User: The target is an ArpU family encoded transcriptional regulator.

Target sequence: MTKKLLTTAKHAERVLKNYRNFLKVAHLSDKPFSVHGQMLAEEIDRVIEELPGLEKAILVNQYQTRPKERQNRQQFCLDYDISAEDYNQLRNQALVNFAREYLGGVLLTMG

Starting nanobody, numbered sequentially: DVQLQASGGGSVQAGGSLRLSCVASQNIYDFYSLGWYRQVPGSQRERVALISGDFTIYAGSVEGRFTISRDNAKNSIYLQMNNLKPEDSAVYYCRAYRRREYWGQGTQVTVSS

Folding the sequences together gives this model.
């Protein structure tokens, strides 16, 4: 259980770390790459938008927000009035929930 | 701009119950966290309860007695306060957060011995 959920969360994080790269590719004039990048960025947008409350806020801040505008964990926790432990629990839940929805659950079968 | 209207306060004897309501002028589903805070004169506001999705947090002094809930269809959050004690007397404020915080005006709760 815990090991499998940790692996699933790692796969979700790997995808999410590429979100801004997918946006860059989406702006290329070369259609195959720009369409692919747009499709992946839009799927990430769709899945994150479905997440409840702070799960969504954490993934938006960490992966969709421009690096210069991101809050670190300490500032995020102060603004939302939660503990670092609460943050860690919610982030793990968000990553697993992201993996359950992204591309129909493809990340769940990656082992 | 977001407006929050808190209501449901009043006077009650110790052991009694009250239900606070807070209505938002915009869809509360769009806020990342919602909560109830309280303040007595001369002290800082303290968090009483917070709700985000299915995730809830309570202050230790109210756990088991207070329940925060939300109704997205009515753009409202609630605080059910049971087994009230004189130390629960305060002005209660609702708070919503998305990128910045928004506060209601508050509703007075007074619990007499």
């Amino acid at each position: 259980m815990t090991k499998k959920l940790l692996t699933t969360a790692k796969h979700a994080e790997r995808v999410l770390k590429n979100y801004r790269n997918f946006l860059k590719v989406a702006h290329l004039s070369d259609k195959p790459f720009s369409v692919h990048g747009q499709m992946l960025a839009e799927e990430i947008d769709r899945v994150i938008e479905e997440l409840p409350g702070l799960e969504k806020a954490i993934l938006v801040n960490q992966y969709q927000t421009r690096p210069k505008e991101r809050q670190n964990r300490q500032q995020f926790c102060l603004d939302y009035d939660i503990s670092a432990e609460d943050y860690n629990q919610l982030r793990n839940q968000a990553l697993v929930n992201f993996a359950r929805e992204y591309l129909g659950g493809v990340l769940l079968t990656m082992g | 701009d977001v407006q929050l209207q808190a209501s449901g306060g009043g006077s009650v004897q110790a052991g009694g119950s009250l239900r606070l309501s807070c209505v938002a002028s915009q869809n509360i589903y769009d806020f990342y966290s919602l909560g109830w805070y309280r303040q007595v004169p001369g002290s800082q506001r303290e968090r009483v309860a917070l709700i985000s999705g299915d995730f809830t947090i309570y202050a230790g002094s109210v756990e088991g007695r207070f329940t925060i809930s939300r109704d997205n269809a009515k753009n409202s959050i609630y605080l059910q306060m049971n087994n009230l004690k004189p130390e629960d007397s305060a002005v209660y404020y609702c708070r919503a957060y998305r990128r910045r915080e928004y506060w209601g005006q508050g509703t007075q709760v007074t619990v007499s011995s």

None of these binders has been made or assayed, and all structures and binding effects are predictions.

What does R99I do? This CDR3 arginine only grazes target Y80.

Advisor: It is predicted to be neutral. Isoleucine makes the same glancing contact, suggesting that the charge contributes little. The starting design remains the reference.

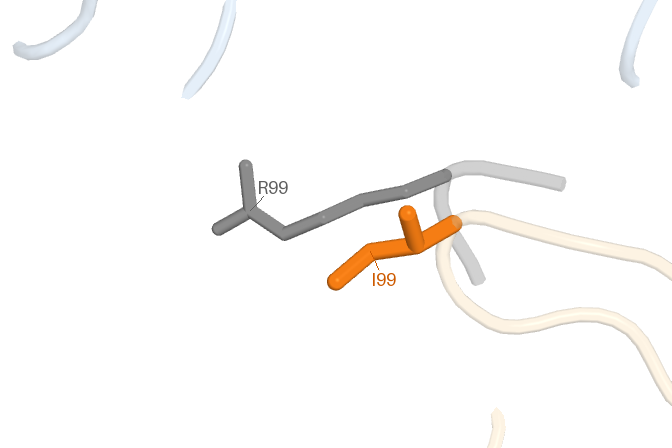
R99I with no target residue close enough to draw; close-ups show old side chains in gray, new ones in orange and target residues in blue. These views use one predicted model apiece and draw its polar contacts as dashes; the text follows the consensus of the predictions, so the two can differ.

User: Also in CDR3, R95 hydrogen-bonds to the backbone of target D79. What about R95V?

Advisor: Predicted binding is weaker, and the complex cannot be placed reliably. Valine's short, nonpolar side chain cannot supply that bond, which may explain the loss.

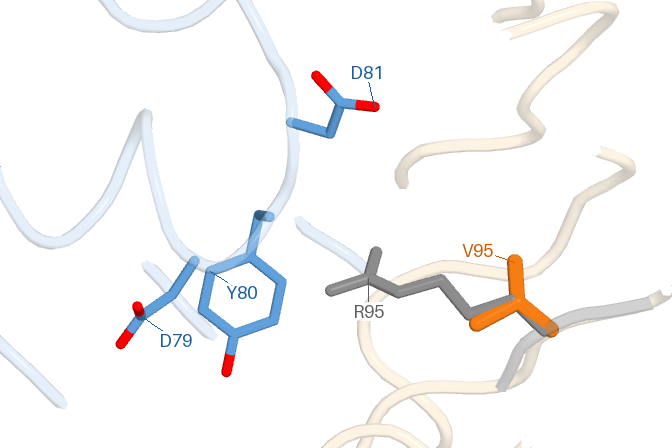
R95V overlaid on the reference pose, near target D79, Y80 and D81.

User: Y97 lies against target D79 and Y80 and hydrogen-bonds to D79. How does Y97F fare?

Advisor: It is predicted to be tolerated, without displacing the reference. Phenylalanine loses the D79 contacts but still rests on Y80, so the hydroxyl appears dispensable.

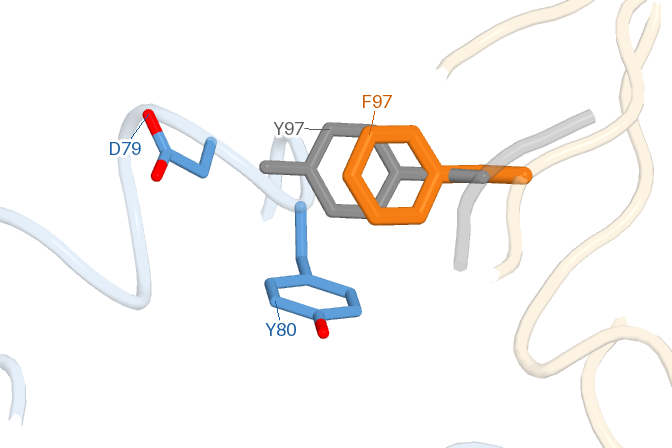
Y97F beside target D79 and Y80.

User: And Y29L in CDR1, where tyrosine brushes target E50 and K56?

Advisor: This design scores below the reference and has no dependable pose. Such faint original contacts do not explain the drop.

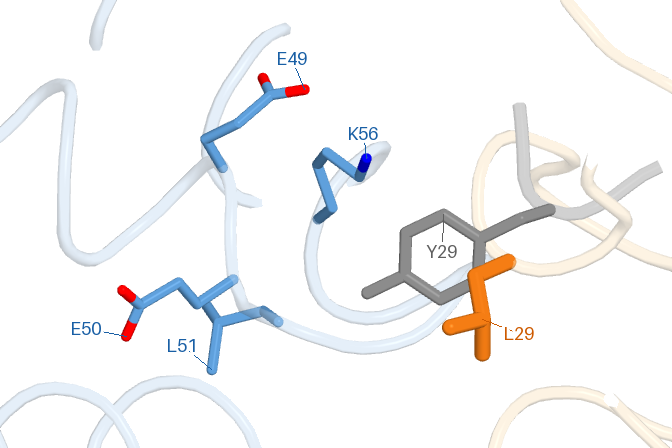
Y29L near target E49, E50, L51 and K56.

User: S52 in CDR2 sits against target L54 and hydrogen-bonds to its backbone. What happens with S52P?

Advisor: Predicted affinity decreases sharply, leaving the binding geometry uncertain. Proline has no hydroxyl and restricts the backbone, either of which could disrupt the fit to L54.

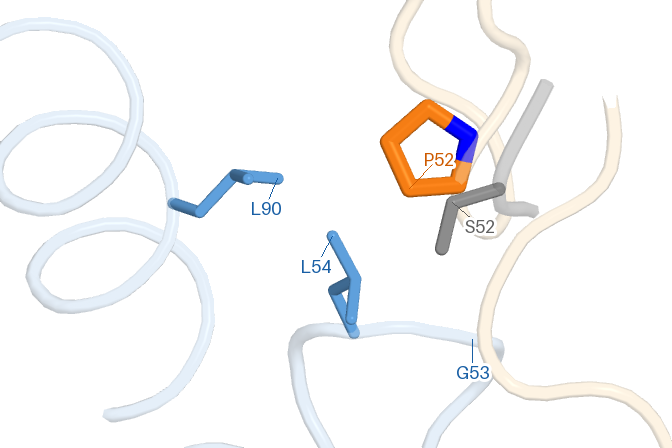
S52P with target G53, L54 and L90.

User: What about F55H? This CDR2 phenylalanine rests on target D86 and L90.

Advisor: The mutation is predicted to be deleterious, and no reliable pose emerges. A smaller, more polar ring probably covers L90 less well.

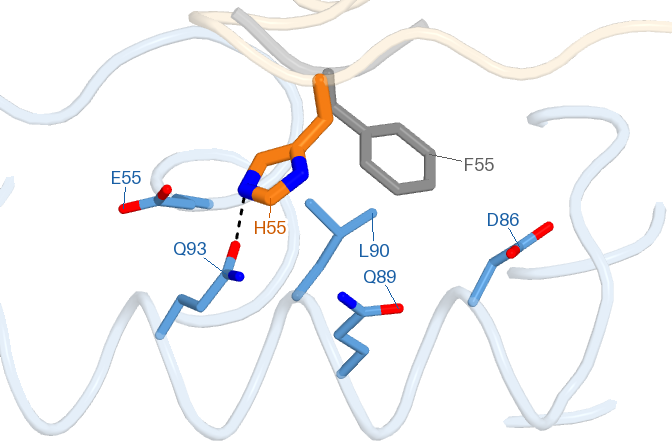
F55H near target D86, Q89, L90 and Q93.

User: The binder's G53 lightly touches the target's P52 and G53. What does G53D do?

Advisor: It is predicted to be very damaging, with no clear placement on the target. Aspartate may crowd the target loop, or the binder's turn may need glycine's flexibility.

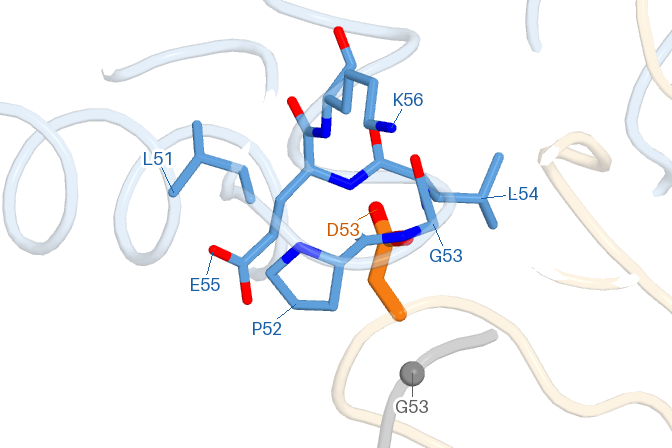
Binder G53D superimposed on the reference pose, beside target P52, G53 and L54.

User: L50 in CDR2 skims target L54, Y80, D81 and I82. How about L50D?

Advisor: Predicted binding is much weaker, and the pose is unresolved. Putting a negative charge among hydrophobic side chains and next to target D81 is probably costly.

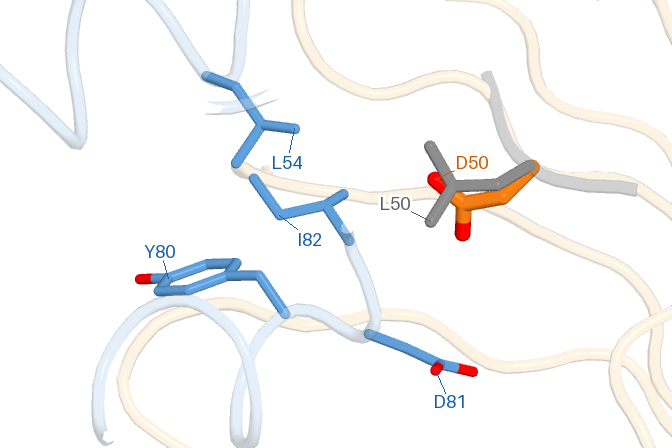
L50D overlaid on the reference pose, with target L54, Y80, D81 and I82.

User: How does Y29W compare, given the tyrosine's marginal contact with target E50 and K56?

Advisor: It scores above the reference and takes its place. Tryptophan makes no persistent contact with the target, so the interface does not account for the gain.

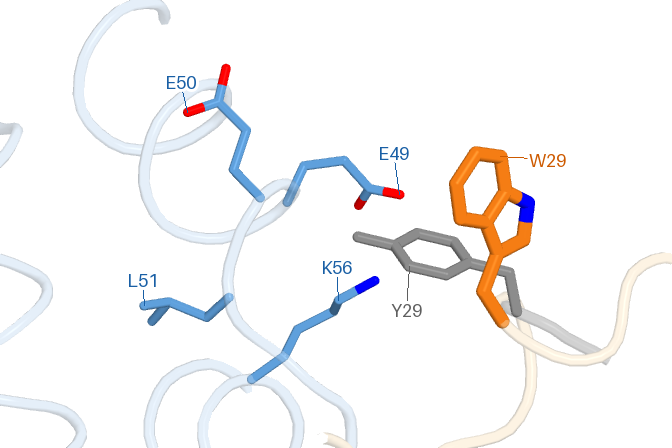
Y29W near target E49, E50, L51 and K56.

User: What about Y32D together with F55Y? Y32 in CDR1 lies against target G53, K56, A57 and Y80, with a backbone-to-backbone hydrogen bond to L54. F55 rests on target D86 and L90.

Advisor: The pair is predicted to be advantageous and joins W29 in the new reference. D32 keeps the backbone bond and, of the packing, only that on target Y80, to which it now also hydrogen-bonds. Y55 packs against target D86, Q89 and L90 and hydrogen-bonds to D86 and Q89. Both positions gain polar partners, but neither mutation can be credited alone.

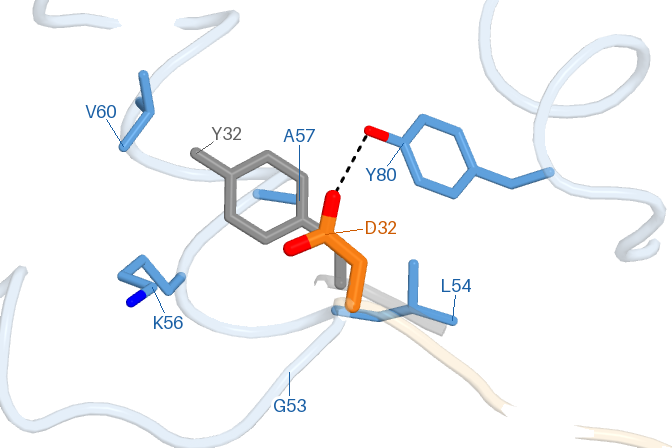
Y32D with target G53, L54, K56, A57, V60 and Y80.

User: What does S52V do to the serine's packing and hydrogen bond with target L54?

Advisor: Predicted affinity decreases steeply, and no trustworthy pose remains to inspect. Like proline, valine is bulkier and lacks a hydroxyl, suggesting that this spot needs a small hydrogen-bonding side chain.

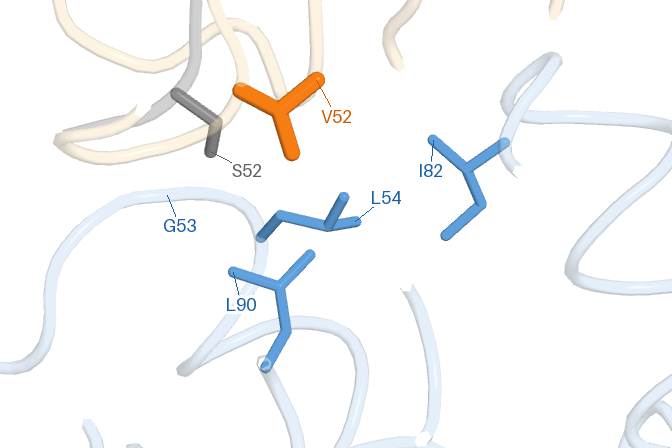
S52V near target G53, L54, I82 and L90.

User: And Y55G? The tyrosine covers target D86, Q89 and L90, bonding to the first two.

Advisor: The design scores far below the reference, with its orientation in doubt. Glycine offers neither ring nor hydroxyl. Together with the histidine result, this suggests that the target helix favors a large aromatic partner.

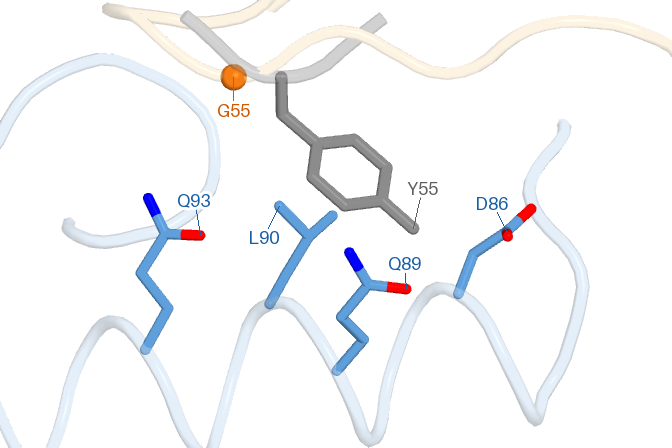
Y55G facing target D86, Q89, L90 and Q93.

User: D32 packs against and hydrogen-bonds to target Y80, and its backbone pairs with L54. What about D32E?

Advisor: It is predicted to be neutral, so D32 stays. Glutamate retains those interactions and also reaches target A57. There seems to be room for either acid.

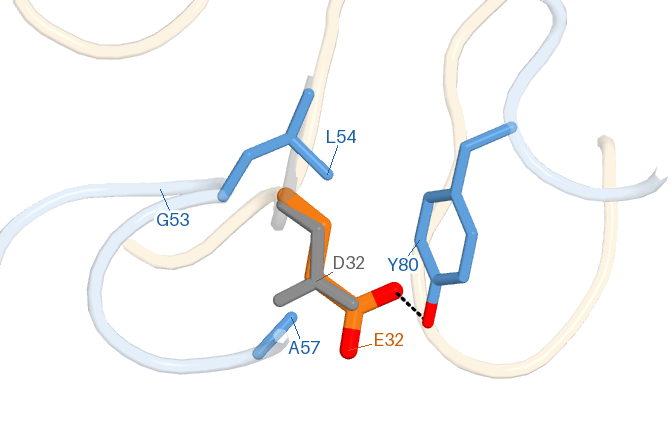
D32E with target G53, L54, A57 and Y80.

User: How does D32N fare, starting from those same contacts with target L54 and Y80?

Advisor: Predicted binding is far weaker. Asparagine keeps the backbone bond and the packing but loses the hydrogen bond to Y80. Since both acids make that bond, a likely explanation is that a carboxylate accepts it from the tyrosine hydroxyl better than an amide does.

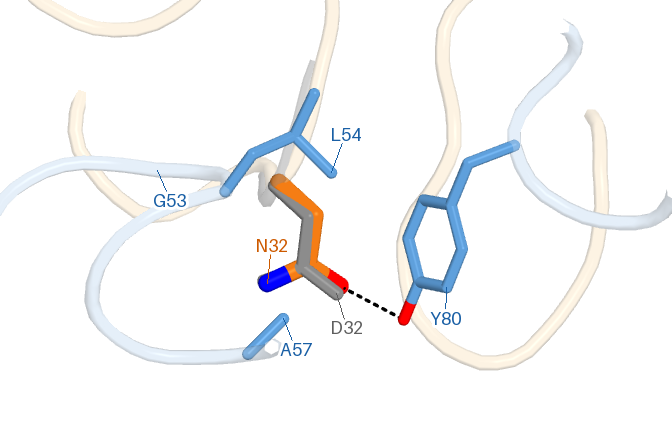
D32N with target G53, L54, A57 and Y80.

User: What about G53E with I57T in CDR2? The binder's G53 grazes target P52, while I57 sits against target I82 and D86.

Advisor: Together they are predicted to be strongly deleterious, and the pose becomes unreliable. Glutamate may cause the same trouble as aspartate at position 53, and threonine offers I82 less hydrophobic surface. Their shares cannot be separated.

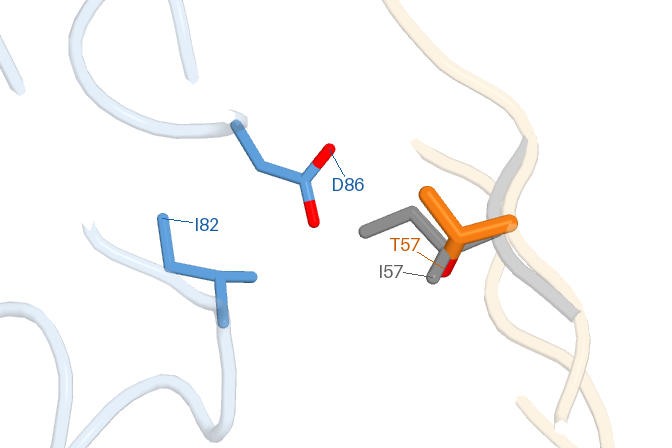
I57T superimposed on the reference pose, beside target I82 and D86.

User: S33 in CDR1 touches target L54. What does S33I do?

Advisor: Predicted affinity increases, and this design becomes the reference. Isoleucine contacts both L54 and Y80 on the target, plausibly filling a hydrophobic space that serine leaves open.

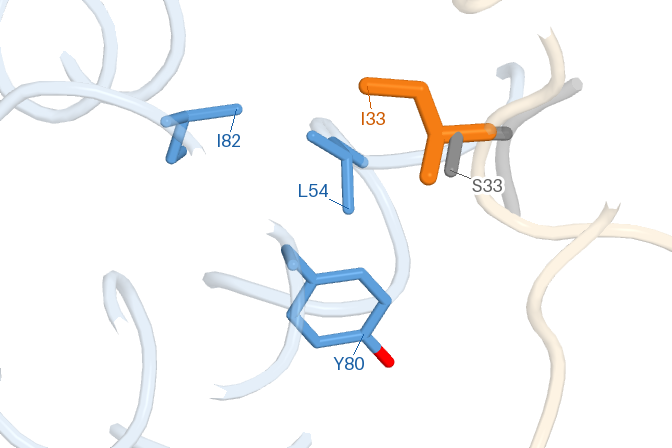
S33I among target L54, Y80 and I82.

User: And I33T with Y55F? I33 meets target L54 and Y80. Y55 lies on target D86, Q89 and L90, and in this reference hydrogen-bonds only to D86.

Advisor: The combination is predicted to be highly damaging. Both residues keep their packing partners, but the bond to D86 disappears and position 33 becomes smaller and more polar. Either change, or both, could be responsible.

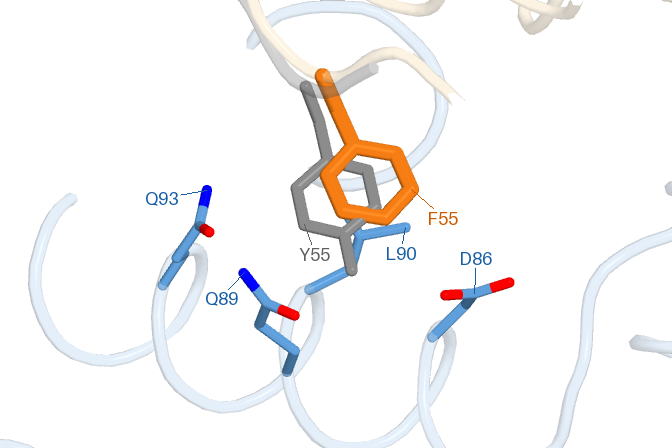
Y55F beside target D86, Q89, L90 and Q93.

User: How about L50M, with leucine now lightly touching target Y80, D81 and I82?

Advisor: It is predicted to be tolerated, and the reference is unchanged. Methionine skims Y80 and D81 but not I82, which also loses its contact with binder I57. Unlike aspartate, it keeps the position hydrophobic, which is probably what matters.

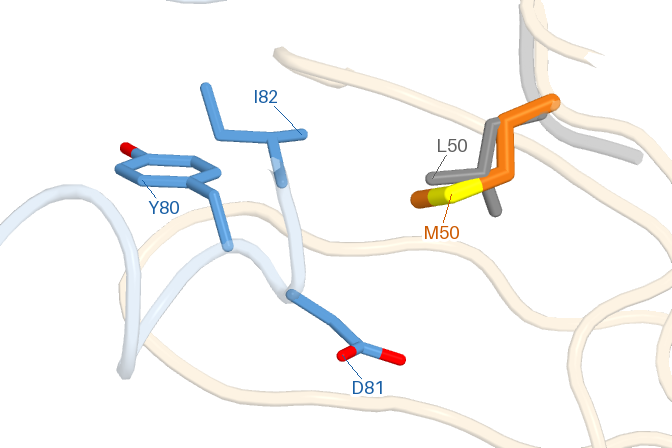
L50M near target Y80, D81 and I82.

User: W29 has no lasting contact with the target. What happens with W29S?

Advisor: The design scores level with the reference, so W29 stays. Serine makes no stable contact either. A large ring seems unnecessary in this background, and the earlier effects of leucine and tryptophan remain unexplained.

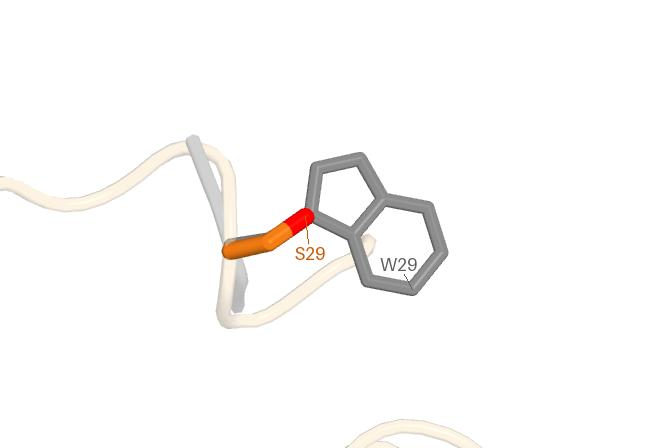
W29S, with no target residue near enough to be shown.

User: Which design is best overall, and what does this target want from a binder?

Advisor: The best carries Y29W, Y32D, S33I and F55Y. Its predicted binding is much stronger than the starting design's, and its interface is modelled with confidence.

Final sequence: DVQLQASGGGSVQAGGSLRLSCVASQNIWDFDILGWYRQVPGSQRERVALISGDYTIYAGSVEGRFTISRDNAKNSIYLQMNNLKPEDSAVYYCRAYRRREYWGQGTQVTVSS

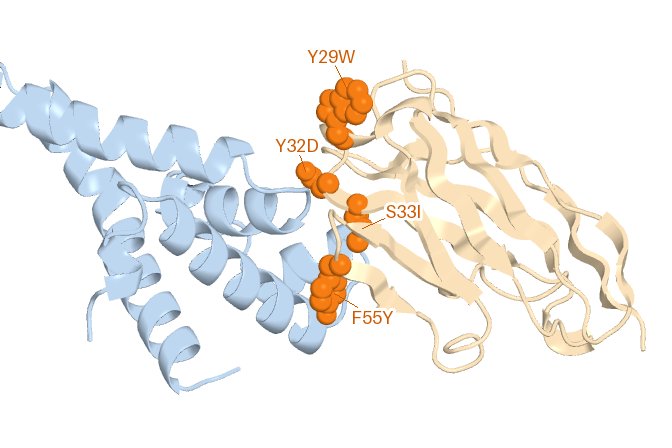
The final complex, with the target in pale blue, the binder in pale orange and the mutated side chains as orange spheres.

Around target L54 and Y80, the predictions favor an acid at binder position 32 to hydrogen-bond with Y80, isoleucine at 33 to pack against both residues, and serine at 52 to bond with the L54 backbone. Against the target helix bearing D86, Q89 and L90, they favor a large aromatic at 55, with tyrosine adding a bond to D86, though its benefit is never isolated.

Along target D79 to I82, the modelled interface uses binder R95 to bond with the D79 backbone and the ring of Y97 for packing, with its hydroxyl optional. Binder I57 rests on target I82 and D86. Framework Y37 and R47 hydrogen-bond to target D81, but neither is varied. Binder position 99 appears permissive, and 29 follows no clear rule.

The predictions also favor keeping binder position 50 hydrophobic and 53 as glycine. They argue against aspartate at either, asparagine at 32, proline or valine at 52, histidine or glycine at 55, and valine at 95.